# Editing a minibinder against a putative DUF2384 protein

The target is a putative DUF2384 protein from Alphaproteobacteria, possibly a single domain of it.

Target sequence: MPELRRIEPHVAAPAPQFSDEEIQAMQRAFIKLAELWGMTDEQASVLMGDISVRTFRRWKAGEFGRAGIDTAARLSNIMGIHKALRLLFKEPARGYGWIKRPNTAFGGSTALDVMLGGQITDIMRVRRYLDAMRGPW

Starting minibinder: MSKEVKDLLKFAERFEKLEKKDELSDEEVFAMFKYLKWLIKEVLANSGNLSESELETVYRIAKKV

The two are predicted to dock like this:
């Protein structure tokens, strides 16, 4: 007799799992990247979602704590943006500057303005744009 | 050296020079980057008689893309 398959929400595919060491490495990289992209501490905390400016300042002091799944996903996407810029632009400073330049693809806004919308999907929009500009292999 | 590898190398060198001189808009950088990637794919798709040194040249360029 065929058994009816129980339908359960299989939906939440797990976010990519990162070790604590990998997350901390991404946190250190993000601190440097926030400086290179010319972000204030307030802006950097917005990109990280539900963390406070005080929490971001603790990261800068070496107090990383335990980052949640959402923060790790945001860090991962920002690392992807950084990688794409380093591949696209031979001069690193040009890539760092690109974040702040008005862009017709964003309706005249900057990529930083888009990401300051504060949703992970805002960050993913910028990442997807850059991945499209790199083209497929 | 084959014509295809010569053309690829010439394009890659031109692109690098223009980018270093800041003579390209961001859109032009993106367009030339895509074209370079396309050229690499075309050269590798037709790579049957490339020498080992020619393949090394192509892979060196591809590593930066």
């Amino acid at each position: 007799m065929p058994e009816l398959r129980r339908i359960e929400p299989h939906v939440a595919a797990p976010a990519p799992q990162f070790s604590d060491e990998e997350i901390q490495a991404m946190q250190r990289a993000f601190i440097k990247l926030a400086e290179l992209w010319g972000m204030t501490d307030e802006q950097a905390s917005v990109l990280m979602g539900d963390i406070s400016v005080r929490t971001f300042r603790r990261w800068k002091a070496g107090e990383f704590g335990r980052a949640g799944i959402d923060t790790a996903a945001r860090l991962s996407n920002i690392m992807g943006i950084h990688k794409a810029l380093r591949l696209l632009f031979k001069e690193p400073a040009r890539g760092y500057g690109w974040i702040k330049r008005p862009n017709t693809a964003f309706g005249g806004s900057t990529a930083l303005d888009v990401m300051l919308g504060g949703q992970i999907t805002d960050i993913m929009r910028v990442r997807r744009y850059l991945d499209a500009m790199r083209g497929p292999w | 050296m084959s014509k295809e590898v010569k053309d690829l190398l010439k394009f890659a060198e031109r692109f690098e020079k223009l980018e270093k001189k800041d003579e390209l808009s961001d859109e032009e950088v993106f367009a030339m980057f895509k074209y370079l990637k396309w050229l690499i794919k075309e050269v590798l798709a037709n790579s049957g008689n490339l020498s080992e040194s020619e393949l090394e040249t192509v892979y060196r360029i591809a590593k930066k893309v």

All structures and changes in binding described here come from prediction, not measurement.

## The target's surface around F89 and K90

Trial 1 makes the edit K64H in the binder's third helix, and predicted affinity falls. The original lysine sits near the target's K90, a like charge, so a mostly neutral histidine might be expected to ease repulsion. Instead, the model cannot place the variant reliably, and the old contact does not explain why. The starting design remains the parent sequence, the best so far and the basis for the next edit.

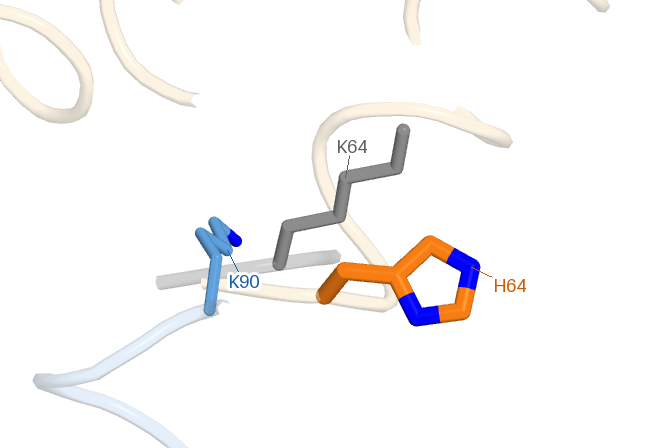
K64H is shown near the target's K90, with the old side chain in gray, the new one in orange and the target in blue. Here and below, any dashes link polar atoms that lie close in one sampled model; the description keeps to bonds found in a majority of the models.

Trial 2 tries D26S/I40N in the second helix, and the binder is less likely to bind, by the model. Its D26 rests against the target's F89 and forms salt bridges with R94 and R101, while its I40 lies against the target's W137. Serine has no charge to offer the arginines, and asparagine is a polar partner for a largely nonpolar ring. Either change could explain why the variant has no dependable placement, and both are dropped.

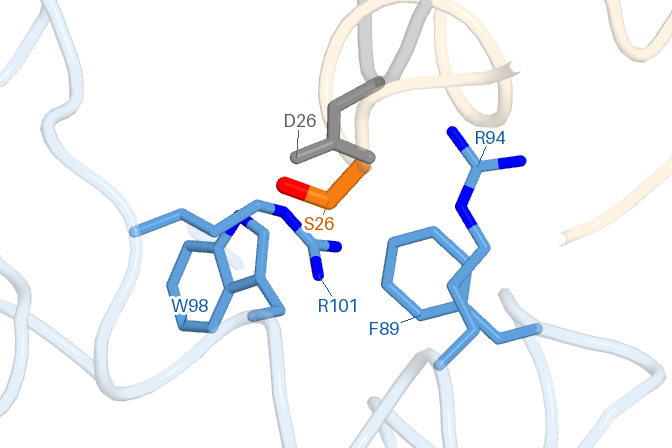
D26S is overlaid on the parent's pose, with the target's F89, R94, W98 and R101.

With V29I/F30L in trial 3, predicted affinity falls sharply. Both positions are in the binder's second helix: V29 touches the target's F89, and F30 nestles among its L88, F89, Y129 and M133. The variant's binding position is uncertain. Leucine may fill less of this hydrophobic patch than a phenyl ring, or isoleucine may crowd F89, so keeping a residue nonpolar is no guarantee of fit. The parent sequence stays.

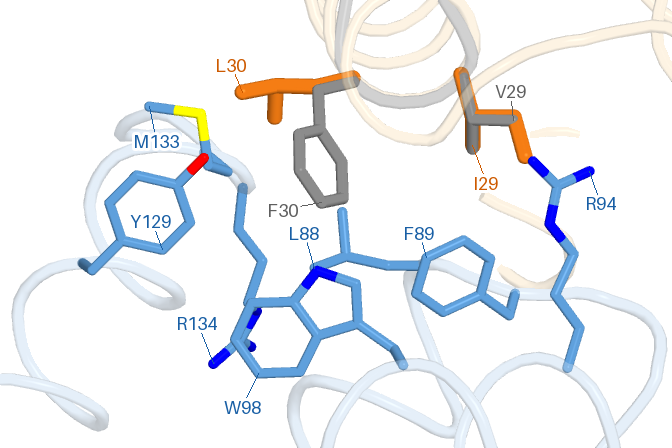
V29I/F30L is overlaid on the parent's pose, with target residues including L88, F89, Y129 and M133.

Trial 4 places E19M in the first helix and makes binding much less likely, by the model. The binder's glutamate lies along the target's F89 and K90 and hydrogen-bonds to the backbone of K90. Methionine has similar reach but lacks a strongly polar tip. Losing that hydrogen bond is a plausible reason why the model finds no convincing complex, and the edit is discarded.

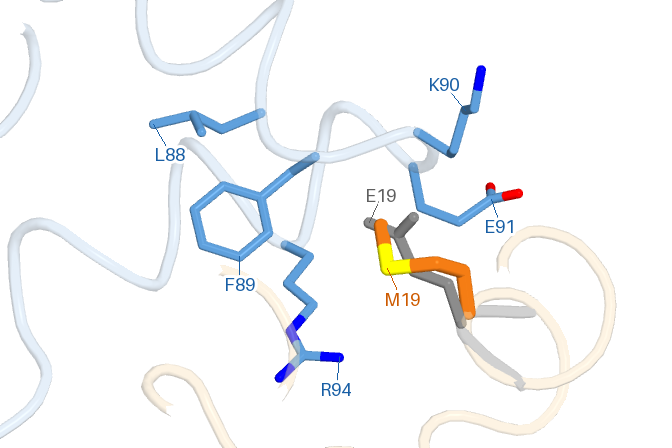
E19M is overlaid on the parent's pose, with the target's F89, K90 and neighbouring residues.

## The target's L88, K90 and W137

Trial 5 combines E16D/F33H, and predicted affinity rises. In the binder's first helix, E16 has no lasting contact with the target, whereas the shorter D16 forms a salt bridge with the target's K90. In the second helix, H33 keeps the phenylalanine's contacts with the target's L88 and R134 but loses L87. The binder's S25 also gains a backbone hydrogen bond to the target's R94, while its E19 leaves F89.

The new charge pair may help, and a more polar ring may suit the neighbouring arginine, but neither edit is tested alone. Both enter the parent sequence.

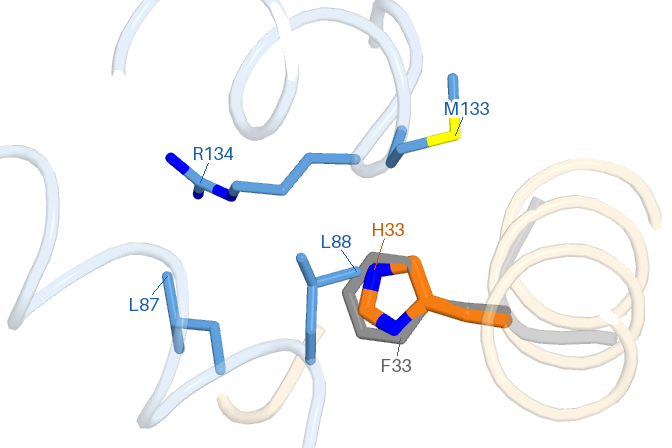
F33H is shown with the target's L87, L88, M133 and R134.

In trial 6, A62L lowers predicted affinity. This position in the binder's third helix touches the target's W137 as either alanine or leucine, but the variant loses the hydrogen bond from the binder's K41 to the backbone of the target's P136. The extra bulk may nudge the target's tail out of place. Alanine is retained.

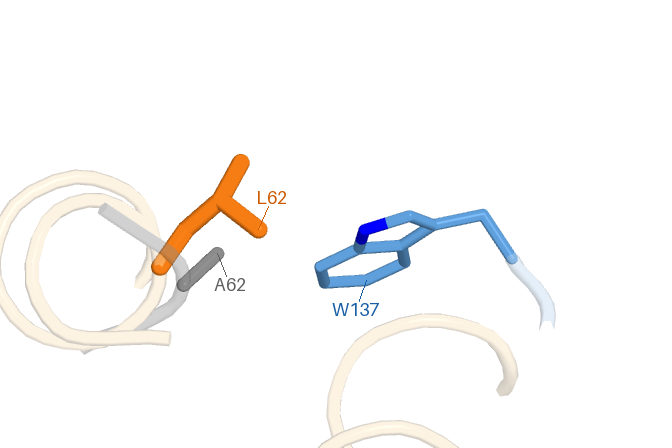
A62L is shown beside the target's W137.

Trial 7 introduces E19Q, which is more likely to bind, by the model. Like glutamate, the binder's glutamine lies against the target's K90 and hydrogen-bonds to its backbone. Elsewhere, the binder's V65 gains a backbone hydrogen bond to the target's R134, and its S25 loses the one to R94. Taken with E19M, this suggests that position 19 needs a polar tip but not a negative charge, although the local contacts do not explain the gain. E19Q joins the parent sequence.

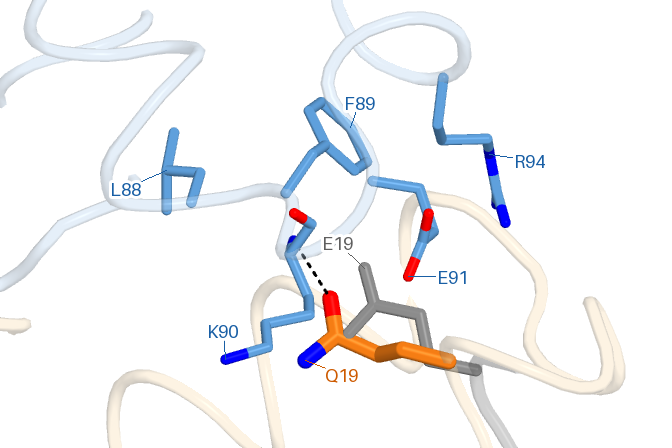
E19Q is shown with the target's K90 and nearby L88, F89, E91 and R94.

## The target's C-terminal tail

Trial 8 tests K41R in the second helix, and predicted affinity is essentially unchanged. Arginine does what the binder's lysine does, hydrogen-bonding to the backbone of the target's P136 and lying against W137. The binder's K37 adds a contact with the target's R134, to no evident benefit. Either long, basic side chain seems to serve, and the parent sequence keeps lysine.

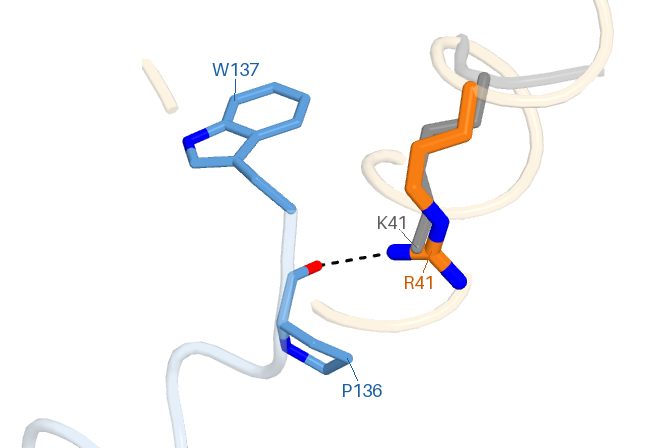
K41R is shown with the target's P136 and W137.

For E23A/V65F in trial 9, predicted affinity drops steeply. The binder's loop position 23 makes no persistent target contact before or after. Its terminal V65 rests on the target's W137 and forms a backbone hydrogen bond to R134, whereas F65 loses that bond and only grazes the target's L87 and W137.

Other contacts shift too. The binder's H33 trades its contact with the target's R134 for a hydrogen bond to the L88 backbone, its K34 leaves G135, and its K37 settles against R134. The phenyl ring may be too large to sit where valine does, though an indirect effect of E23A cannot be excluded. Neither edit is kept.

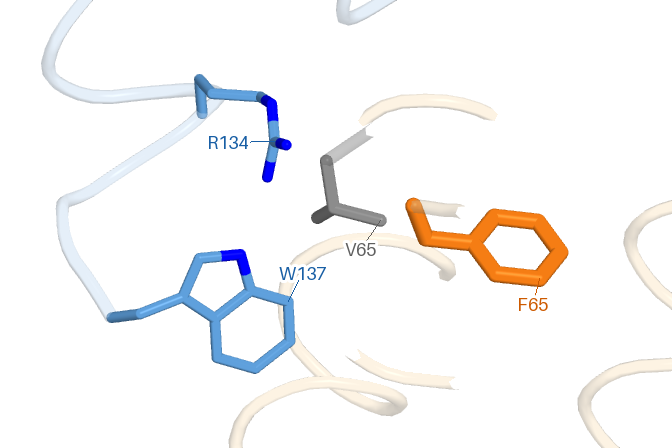
V65F is shown with the target's R134 and W137.

Trial 10 pairs K41R/L50Y, and predicted affinity rises. The binder's R41 again preserves the hydrogen bond to the target's P136 backbone and the contact with W137. Its loop position 50 has no steady contact with the target as leucine or tyrosine. Since K41R alone makes no clear difference to the same parent sequence, the gain points to L50Y, alone or together with the arginine. The contacts do not explain it, though an effect on the binder's own fold is possible. Both edits are carried forward.

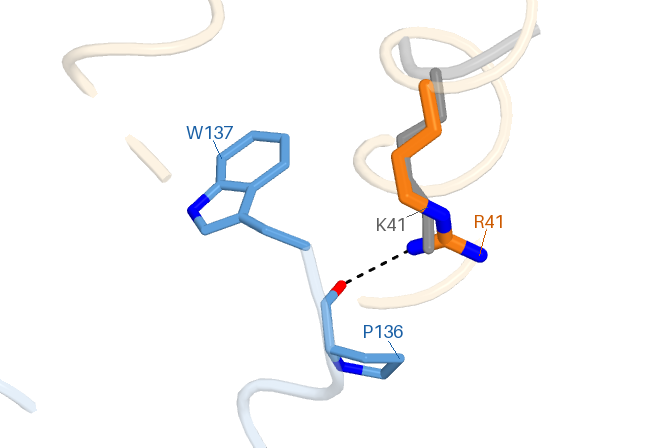
K41R is shown against the target's P136 and W137.

## The target's M133 and R94

Trial 11 makes K34R in the second helix, and the binder becomes far less likely to bind, by the model. Its lysine lies against the target's M133 and G135, and with arginine the model no longer settles on a trustworthy arrangement. The charge is the same, so shape is the likelier cause: a broad guanidinium group may not fit where a slender lysine does. The edit is rejected.

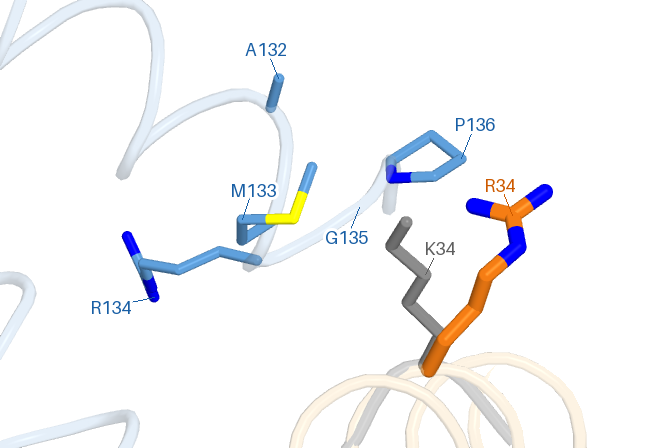
K34R is overlaid on the parent's pose, with the target's stretch from A132 to P136.

D22N/K34A, in trial 12, brings a large fall in predicted affinity. Asparagine removes the charge behind the salt bridge from the binder's loop residue D22 to the target's R94. Alanine removes most of the side chain that touches the target's M133 and G135. With no reliable model of this complex and two edits at once, the loss cannot be assigned to either. The parent sequence is unchanged.

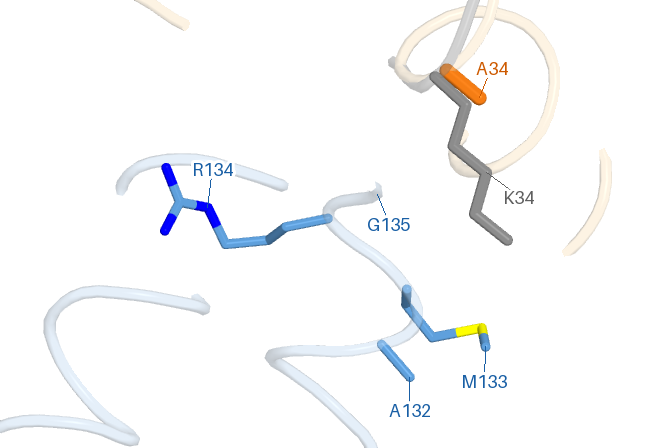
K34A is overlaid on the parent's pose, with the target's A132, M133, R134 and G135.

## The target's W137 and the backbone before it

Trial 13 applies I40A/K64R, and predicted affinity falls sharply. The binder's I40 sits against the target's W137, which alanine only brushes. Its K64, which in this parent sequence just reaches the target's L87, becomes an arginine close to the positive K90. The binder's Q19 also stops resting on K90 and its V65 leaves W137, while its F30 gains the target's Y129. Both poorer packing and charge repulsion could contribute, and the pair is dropped.

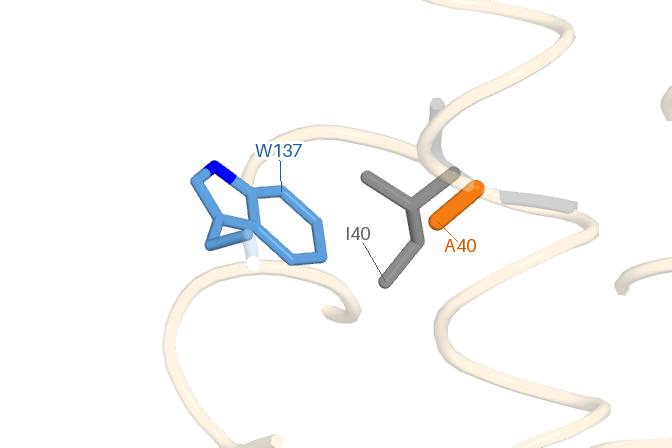
I40A, from the paired edit, is shown beside the target's W137.

Trial 14 takes I40A alone, and the fall in predicted affinity is again large. Here the binder's alanine still touches the target's W137, its K37 gains contacts with R134 and G135, and its R41 gains one with P136. These additions do not compensate, probably because a methyl group covers much less of the tryptophan than isoleucine does. This edit is sufficient for a large loss without K64R, so isoleucine stays.

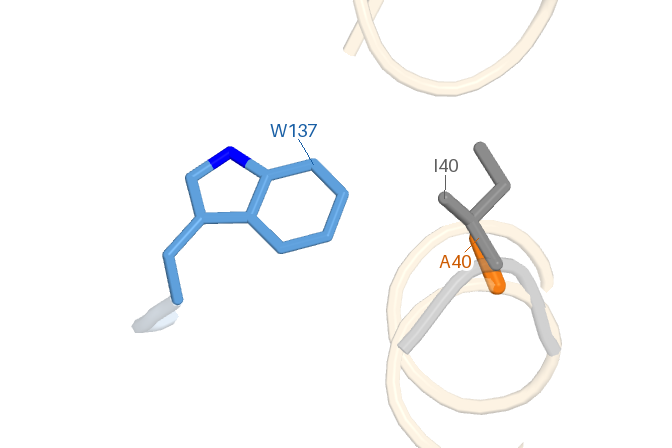
I40A, made alone, is shown with the target's W137.

With K37I/K64F in trial 15, binding is much less likely, by the model. The binder's K37, in the second helix, hydrogen-bonds to the backbone of the target's R134 and G135 and lies against W137, despite the positive charge of R134 nearby. Isoleucine touches R134 and W137 but cannot supply those bonds. The binder's F64 only skims the target's L87, as lysine does. Its H33 gains a hydrogen bond to the L87 backbone, and its K34 loses the target's M133. The missing bonds at position 37 are a likely cause, though K64F may contribute. Neither edit is retained.

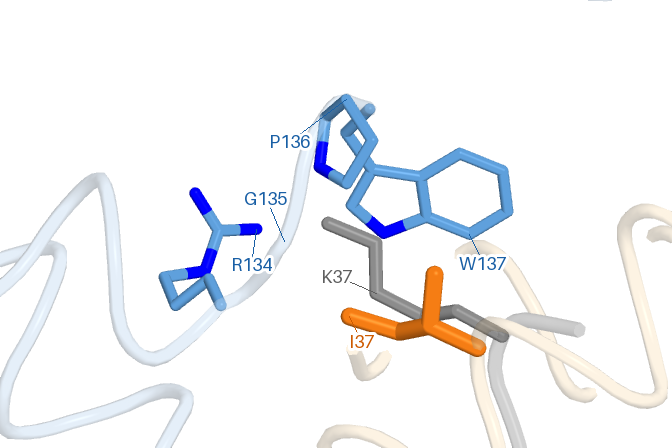
K37I is shown with the target's R134, G135, P136 and W137.

Trial 16 tests L24Y/K37R, and predicted affinity falls. The binder's loop position 24 keeps its backbone hydrogen bond to the target's R94. Its R37 retains the lysine's hydrogen bonds and W137 contact, remains near the like charge of R134, and packs more closely with R134 and G135. The binder's F15, F30 and R41 also gain contacts with the target's K90, Y129 and P136, respectively. These contacts do not account for the decline, and the parent sequence stands.

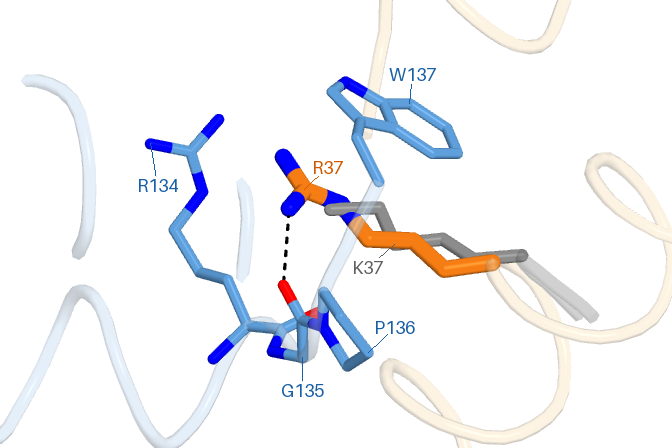
K37R is shown with the target's tail from R134 to W137.

## The interface as a whole

The best design carries E16D/E19Q/F33H/K41R/L50Y. Its predicted affinity is far above that of the starting design, and its interface is modelled with confidence.

Best design: MSKEVKDLLKFAERFDKLQKKDELSDEEVFAMHKYLKWLIREVLANSGNYSESELETVYRIAKKV

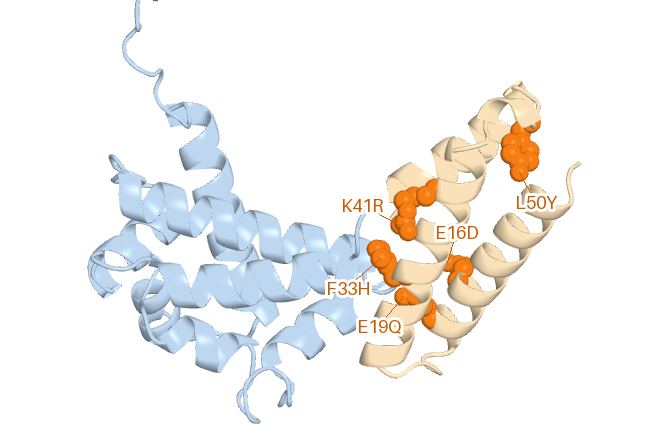
The whole complex is shown with the target in pale blue, the binder in pale orange and the side chains that differ from the start as orange spheres.

The predictions favor a binder whose second helix spans the target's hydrophobic patch and its tail. The binder's V29 and F30 cover the patch formed by the target's L88, F89 and M133, with H33 beside L88 and R134. Along the target's basic edge, the favored design places acidic D16 opposite K90, D22 opposite R94, and D26 opposite R94 and R101. A neutral, polar Q19 reaches the backbone of the target's K90. Several of these preferences rest on paired edits and are less certain individually.

At the target's tail, the predictions favor the binder's K34 against M133 and G135, its K37 bonding to the backbone of R134 and G135, and lysine or arginine at its position 41 bonding to P136. The target's W137 is best surrounded by a substantial hydrophobic residue at binder position 40 and compact ones at 62 and 65. Away from the interface, the binder's Y50 is worth keeping, as is K64 at its edge, though contacts explain neither preference.

The changes to avoid in the binder are shrinking I40, enlarging A62, replacing the polar tip at position 19 with a nonpolar one, and swapping K34 for arginine. Removing the acids or the backbone-binding side chains also looks risky, and extra contacts alone do not promise higher predicted affinity.